An isoleucine on a strand of the target offers a binder two things at once: a backbone to hydrogen-bond with and a hydrophobic side chain to rest against. The target is a putative ribonuclease H-like domain-containing protein from Rosa, and the binder is a 124-residue nanobody. Every structure and every shift in binding described here is computed, with no measurement to confirm it.

Target sequence: MGIWSIWKNKNSMLWDNTSRPAADLFLSAMTWLDEFKKAQASSEINRSQGIERWQPAQGSLVKINVDGAFLPSLNHGGLGGIVQDSNGQFMGALDHSVPHISSAKQAELLAIRVGLDLLQQLHLDRAIVETDCLTVVQDIAYKNAALTEFGSIIDDILMLLRSMPEVQIKYAPWSCNKVAHRLASIGSESHKNETWLTHSPSCIADVLLYDCNLLNH

Starting nanobody: QVQLVESGGGLVQAGGSLKVSCAASGRTFIELSMAWFRQAPGKEREFVSGINPYGDTRYADSVKGRFTISRDNTKNTVSLQMDSLKPEDTAVYYCAAVDALSGAPSSEDFYEYWGQGTQVTVSS

Numbering is sequential along each chain, with no antibody scheme, so numbers above 124 always belong to the target. That isoleucine is Ile169, and its partner is Leu101 in the nanobody's CDR3 loop, while CDR1 and CDR2 meet neighbouring helices. Each variant is built on the reference, meaning the best design so far.

## Y54V + G103N

Swapping Y54V + G103N leaves predicted binding about level, so the start remains the reference. In CDR2, Tyr54 lies against the target's Lys143 and Leu158, whereas valine meets Tyr142. In CDR3, Asn103 adds a backbone hydrogen bond to Gln168. The whole nanobody shifts, and its gains and losses appear to cancel.

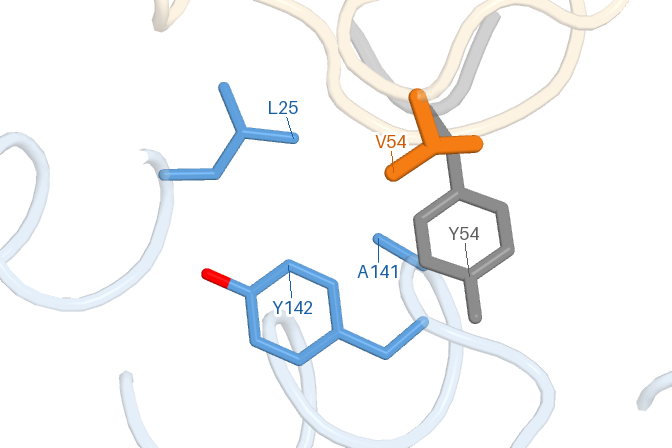
Y54V near target Leu25, Ala141 and Tyr142, with the old binder laid onto the new pose (old side chain gray, new orange, target residues blue). These views use one predicted model apiece and draw its polar contacts as dashes; the text follows the consensus of the predictions, so the two can differ.

## Y54W

The Y54W variant comes out ahead in the prediction and becomes the reference. Tryptophan keeps tyrosine's contact with Leu158, exchanges Lys143 for Ile140, Ala141 and Leu161, and hydrogen-bonds to the target backbone at Ile140 and Ala141. Its larger ring probably covers this hydrophobic patch more fully.

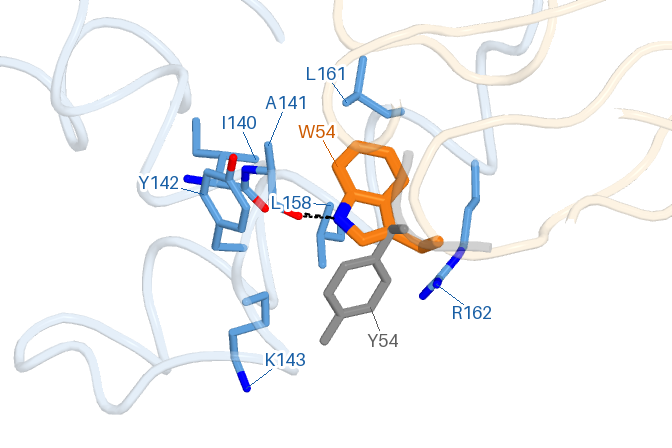
Y54W among target Ile140, Ala141, Lys143, Leu158 and Leu161.

## P105K

P105K is predicted to impair binding severely and is dropped. Pro105 in CDR3 rests on the target's Glu166, so lysine might seem a natural fit, yet the variant cannot be placed reliably. Proline's restraint on the loop may matter more than an opposite charge.

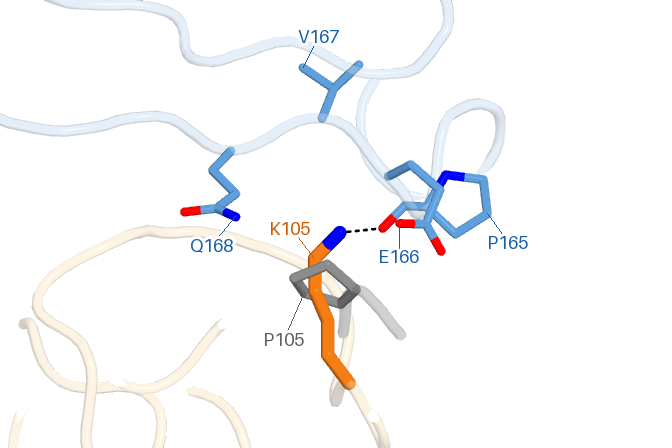
P105K beside target Pro165, Glu166, Val167 and Gln168.

## T28Y + S106K

Together, T28Y + S106K are predicted to be harmless but no help, and the reference stands. Binder position 28 stays at the fringe. Lys106 keeps serine's backbone hydrogen bond to Glu166 but loses the side-chain one, and the binder's Glu31 and Ser107 lose hydrogen bonds too. These polar links look dispensable.

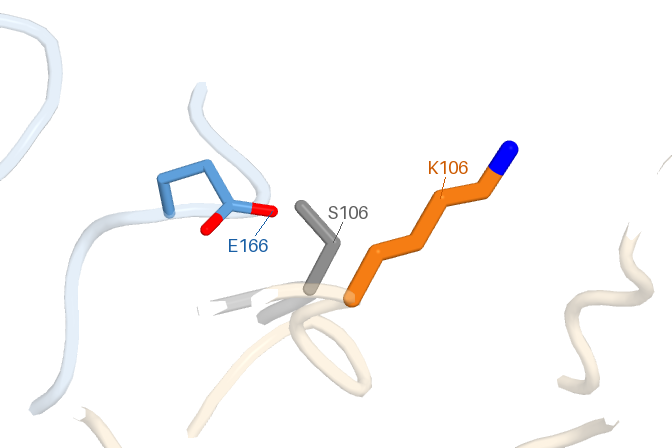
S106K next to target Glu166.

## I30S + G103P

With I30S + G103P, the nanobody is a poorer predicted binder, and the pair is set aside. Pro103 settles against the target's Pro165, which glycine only grazes, but shrinking CDR1's Ile30 removes most of its contact with Tyr142. Lost hydrophobic surface is a plausible cause, though the swaps are not tested separately.

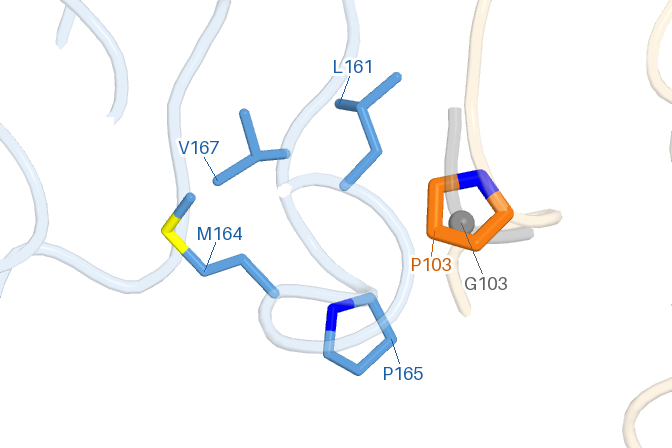
G103P near target Leu161, Met164, Pro165 and Val167.

## R58K + G103P

R58K + G103P comes out far ahead in the prediction, and both swaps join Trp54 in the reference. Pro103 again meets Pro165, while CDR2's Lys58 gives up arginine's salt bridge to Glu166 and most of its contact with Pro165. Over in CDR1, Phe29 now engages the target's Leu134, Tyr171 and Gln138. Proline may stiffen CDR3 while lysine lets the binder settle differently, but neither earns the credit alone.

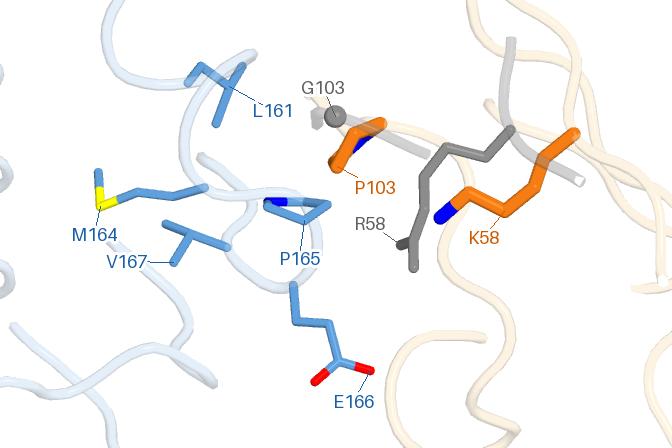
R58K + G103P with target Leu161, Met164, Pro165, Glu166 and Val167.

## F29W + E31F

The CDR1 pair F29W + E31F is predicted to be harmful and is not kept. Trp29 merely reproduces phenylalanine's contacts. Phe31 loses glutamate's backbone hydrogen bond to Tyr142 without finding a lasting partner, and the binder's Ser102 loses its bond to Gln168. The extra aromatic bulk seems to buy nothing.

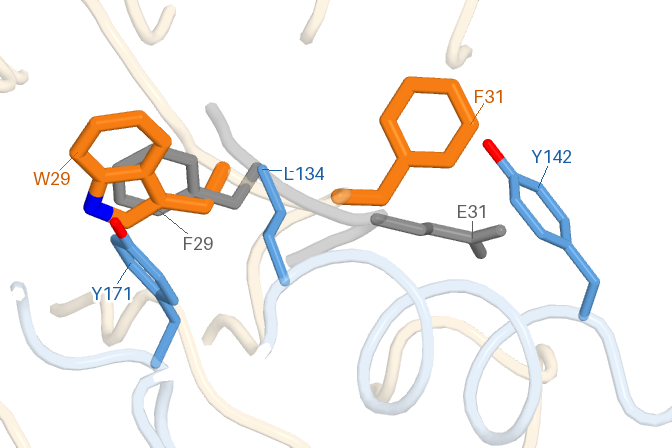
F29W + E31F beside target Leu134, Tyr142 and Tyr171.

## E112Y

E112Y makes a much poorer predicted binder, leaving the reference unchanged. Glu112 in CDR3 forms a salt bridge with the target's Lys170, and with tyrosine there, no dependable binding arrangement emerges. Since this is a lone swap, the charge pair is probably an important anchor.

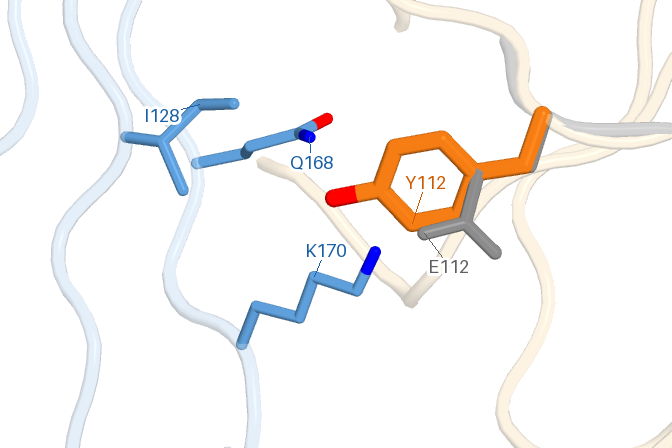
E112Y laid onto the earlier design's pose, near target Ile128, Gln168 and Lys170.

## D99W + L101I

D99W + L101I falls far behind in the prediction and is discarded. In the reference, the binder's Asp99 only brushes Lys170, while Leu101 nestles among Val137, Ile140, Ala141 and Ile169. The variant's placement is too uncertain to read. A bulky tryptophan, a differently branched side chain at 101, or both could disturb CDR3.

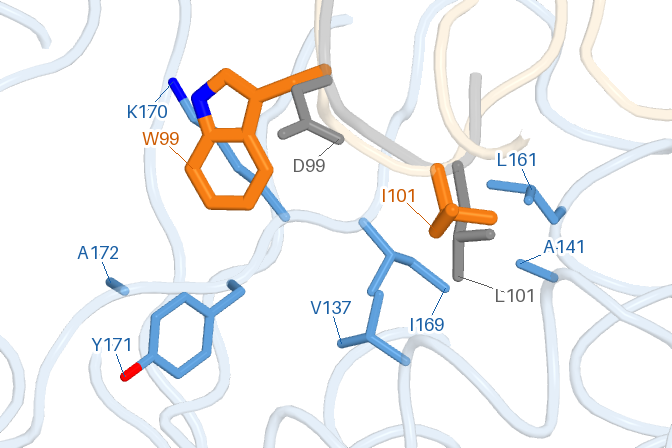
D99W + L101I laid onto the earlier design's pose, near target Val137, Ala141, Ile169 and Lys170.

## P53I + S107G

The combination P53I + S107G is predicted to improve binding and is carried forward. In CDR2, Pro53 has no stable contact in the reference, whereas isoleucine reaches the target's Ala141. In CDR3, Gly107 forfeits serine's hydrogen bond to Arg126. Elsewhere on the binder, Lys58 gains a bond to Pro165's backbone and Asp56 loses its salt bridge to Arg162. New hydrophobic contact may outweigh the polar losses, though glycine's flexibility could also contribute.

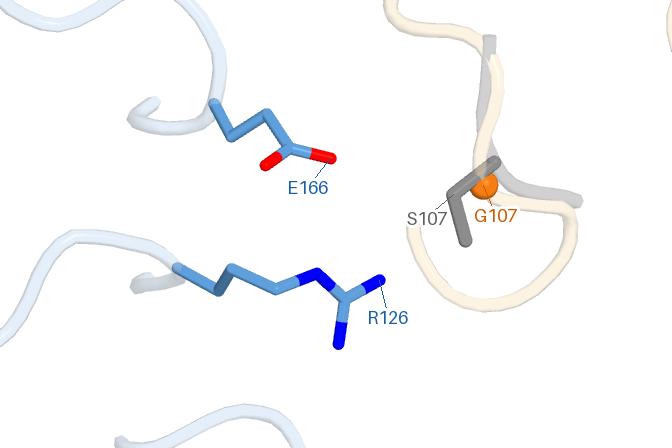
S107G near target Arg126 and Glu166.

## W54Y

Restoring tyrosine with W54Y is predicted to be very harmful, so Trp54 stays. Tyrosine still touches Ala141 and Lys143 and bonds to the target backbone, but no longer reaches Leu158. The binder's Phe29 also loses its hold, despite gains elsewhere. This suggests that the larger ring helps seat CDR1 as well as CDR2.

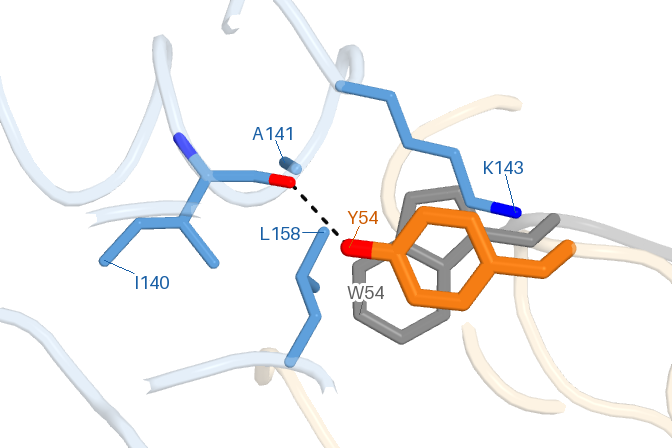
W54Y among target Ile140, Ala141, Lys143 and Leu158.

## A100M + P103D

In the prediction, A100M + P103D comes out behind and is not adopted. The binder's Ala100 sits against Gln168 and Lys170, whereas methionine moves to Leu134 and Tyr171. Asp103 trades proline's contact with Pro165 for a salt bridge to Lys143 and a backbone bond to Gln168. As the nanobody shifts, its Phe29 and Ile30 lose contacts, perhaps because methionine competes for Phe29's patch.

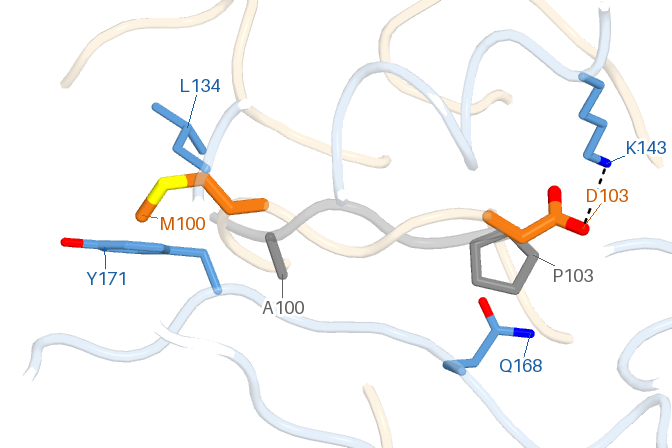
A100M + P103D with target Leu134, Lys143, Gln168 and Tyr171, the old binder laid onto the new pose.

## L101V + D109E

L101V + D109E makes little difference to predicted binding, and the reference holds. Val101 keeps the backbone bond to Ile169 and still touches Ile140 and Ala141, but loses side-chain contact with Val137 and Ile169. Also in CDR3, Glu109 preserves the salt bridge to Arg126 while losing a bond to the target's Ser60. Both conservative swaps seem to retain what matters most.

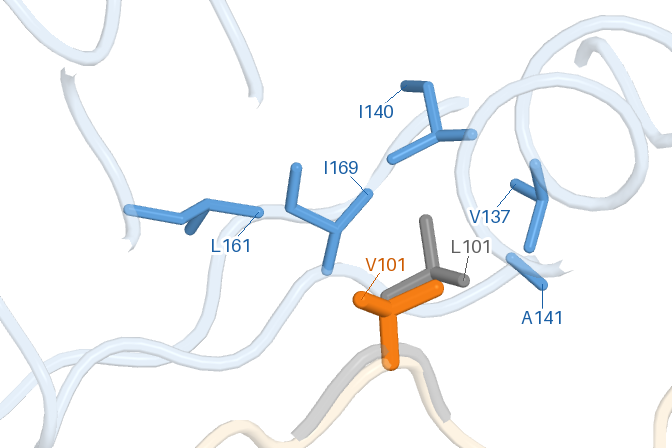
L101V among target Val137, Ile140, Ala141, Leu161 and Ile169.

## Y111H

Y111H is predicted to impair binding, so tyrosine remains. Either ring at this CDR3 position only skims the target's Gln58. The binder's Lys58 and Ser102 lose some contact while Pro103 gains some, but the contacts do not clearly explain the result.

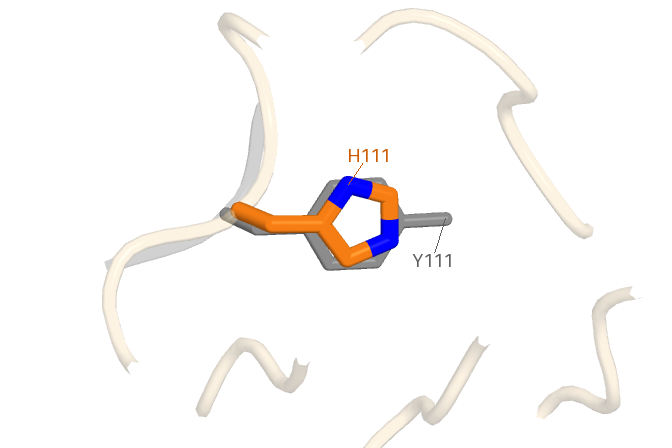
Y111H, with no target residue close enough to draw.

## S102D

The swap S102D yields a far poorer predicted binder and is dropped. Ser102 in CDR3 fits against the target's Gln168 and hydrogen-bonds to it, while the aspartate variant has no trustworthy placement. Aspartate is larger, charged and unable to donate serine's hydrogen bond, any of which could be costly so close to the strand.

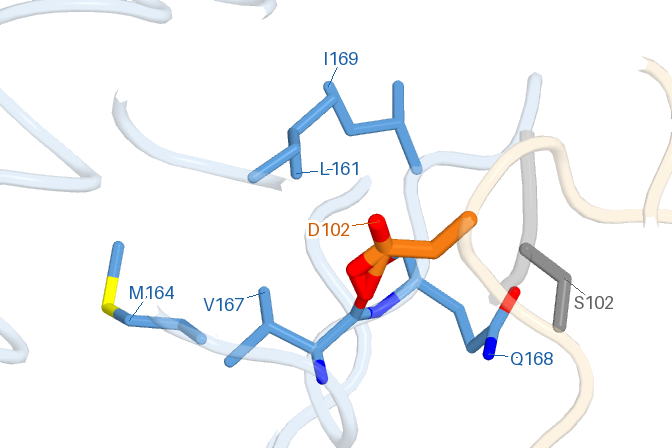
S102D near target Val167, Gln168 and Ile169.

## F29L + L101W

F29L + L101W comes out far behind in the prediction, and neither swap is kept. The binder's Phe29 and Leu101 each occupy a hydrophobic patch in the reference, but the variant gives no convincing complex. Tryptophan may be too large for the space beside Ile169, although losing the ring at 29 could also hurt.

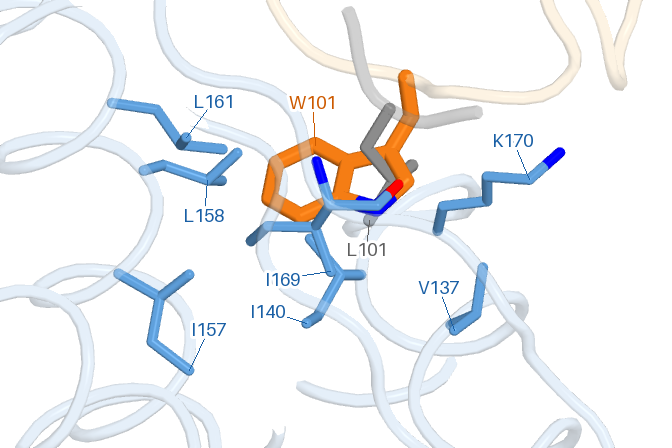
L101W laid onto the earlier design's pose, among target Val137, Ile140, Leu161 and Ile169.

## What this target wants

The best design overall carries P53I + Y54W + R58K + G103P + S107G. It is a far better predicted binder than the start, with a confidently modelled interface.

Final nanobody: QVQLVESGGGLVQAGGSLKVSCAASGRTFIELSMAWFRQAPGKEREFVSGINIWGDTKYADSVKGRFTISRDNTKNTVSLQMDSLKPEDTAVYYCAAVDALSPAPSGEDFYEYWGQGTQVTVSS

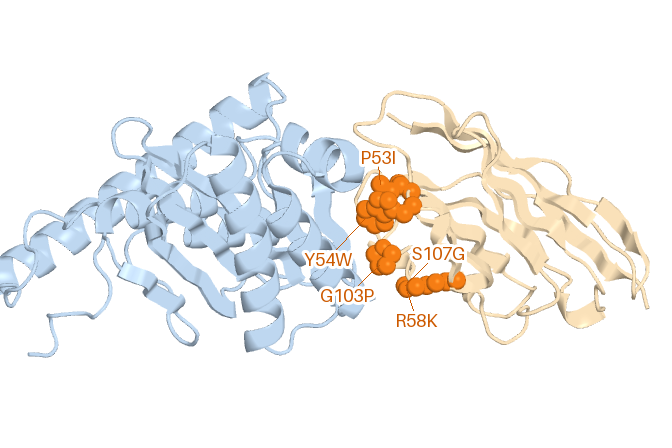
The final complex, with the target pale blue, the binder pale orange and side chains that differ from the start as orange spheres.

Along the target's strand, the predictions favor a CDR3 that pairs its backbone with Ile169 and supplies a modest aliphatic side chain at 101, leucine or possibly valine. Around it they favor small Ala100 and Ser102 against Gln168, and prolines at 103 and 105 against Pro165 and Glu166. Acidic residues at binder positions 112 and 109 meet Lys170 and Arg126. The binder's Phe110 also covers this area, though no variant tests it.

On the helices, the predictions favor hydrophobic coverage: tryptophan at binder position 54 spanning Ala141 and Leu158, phenylalanine at 29 against Leu134 and Tyr171, and isoleucines at 30 and 53 around Ala141. Side-chain hydrogen bonds from binder positions 106 and 107 appear optional.

The computed outcomes argue against giving the binder aspartate at 102, lysine at 105, histidine at 111, or tyrosine at 54 or 112. Extra bulk at 99 to 101 also looks unfavorable, though that evidence comes only from paired swaps.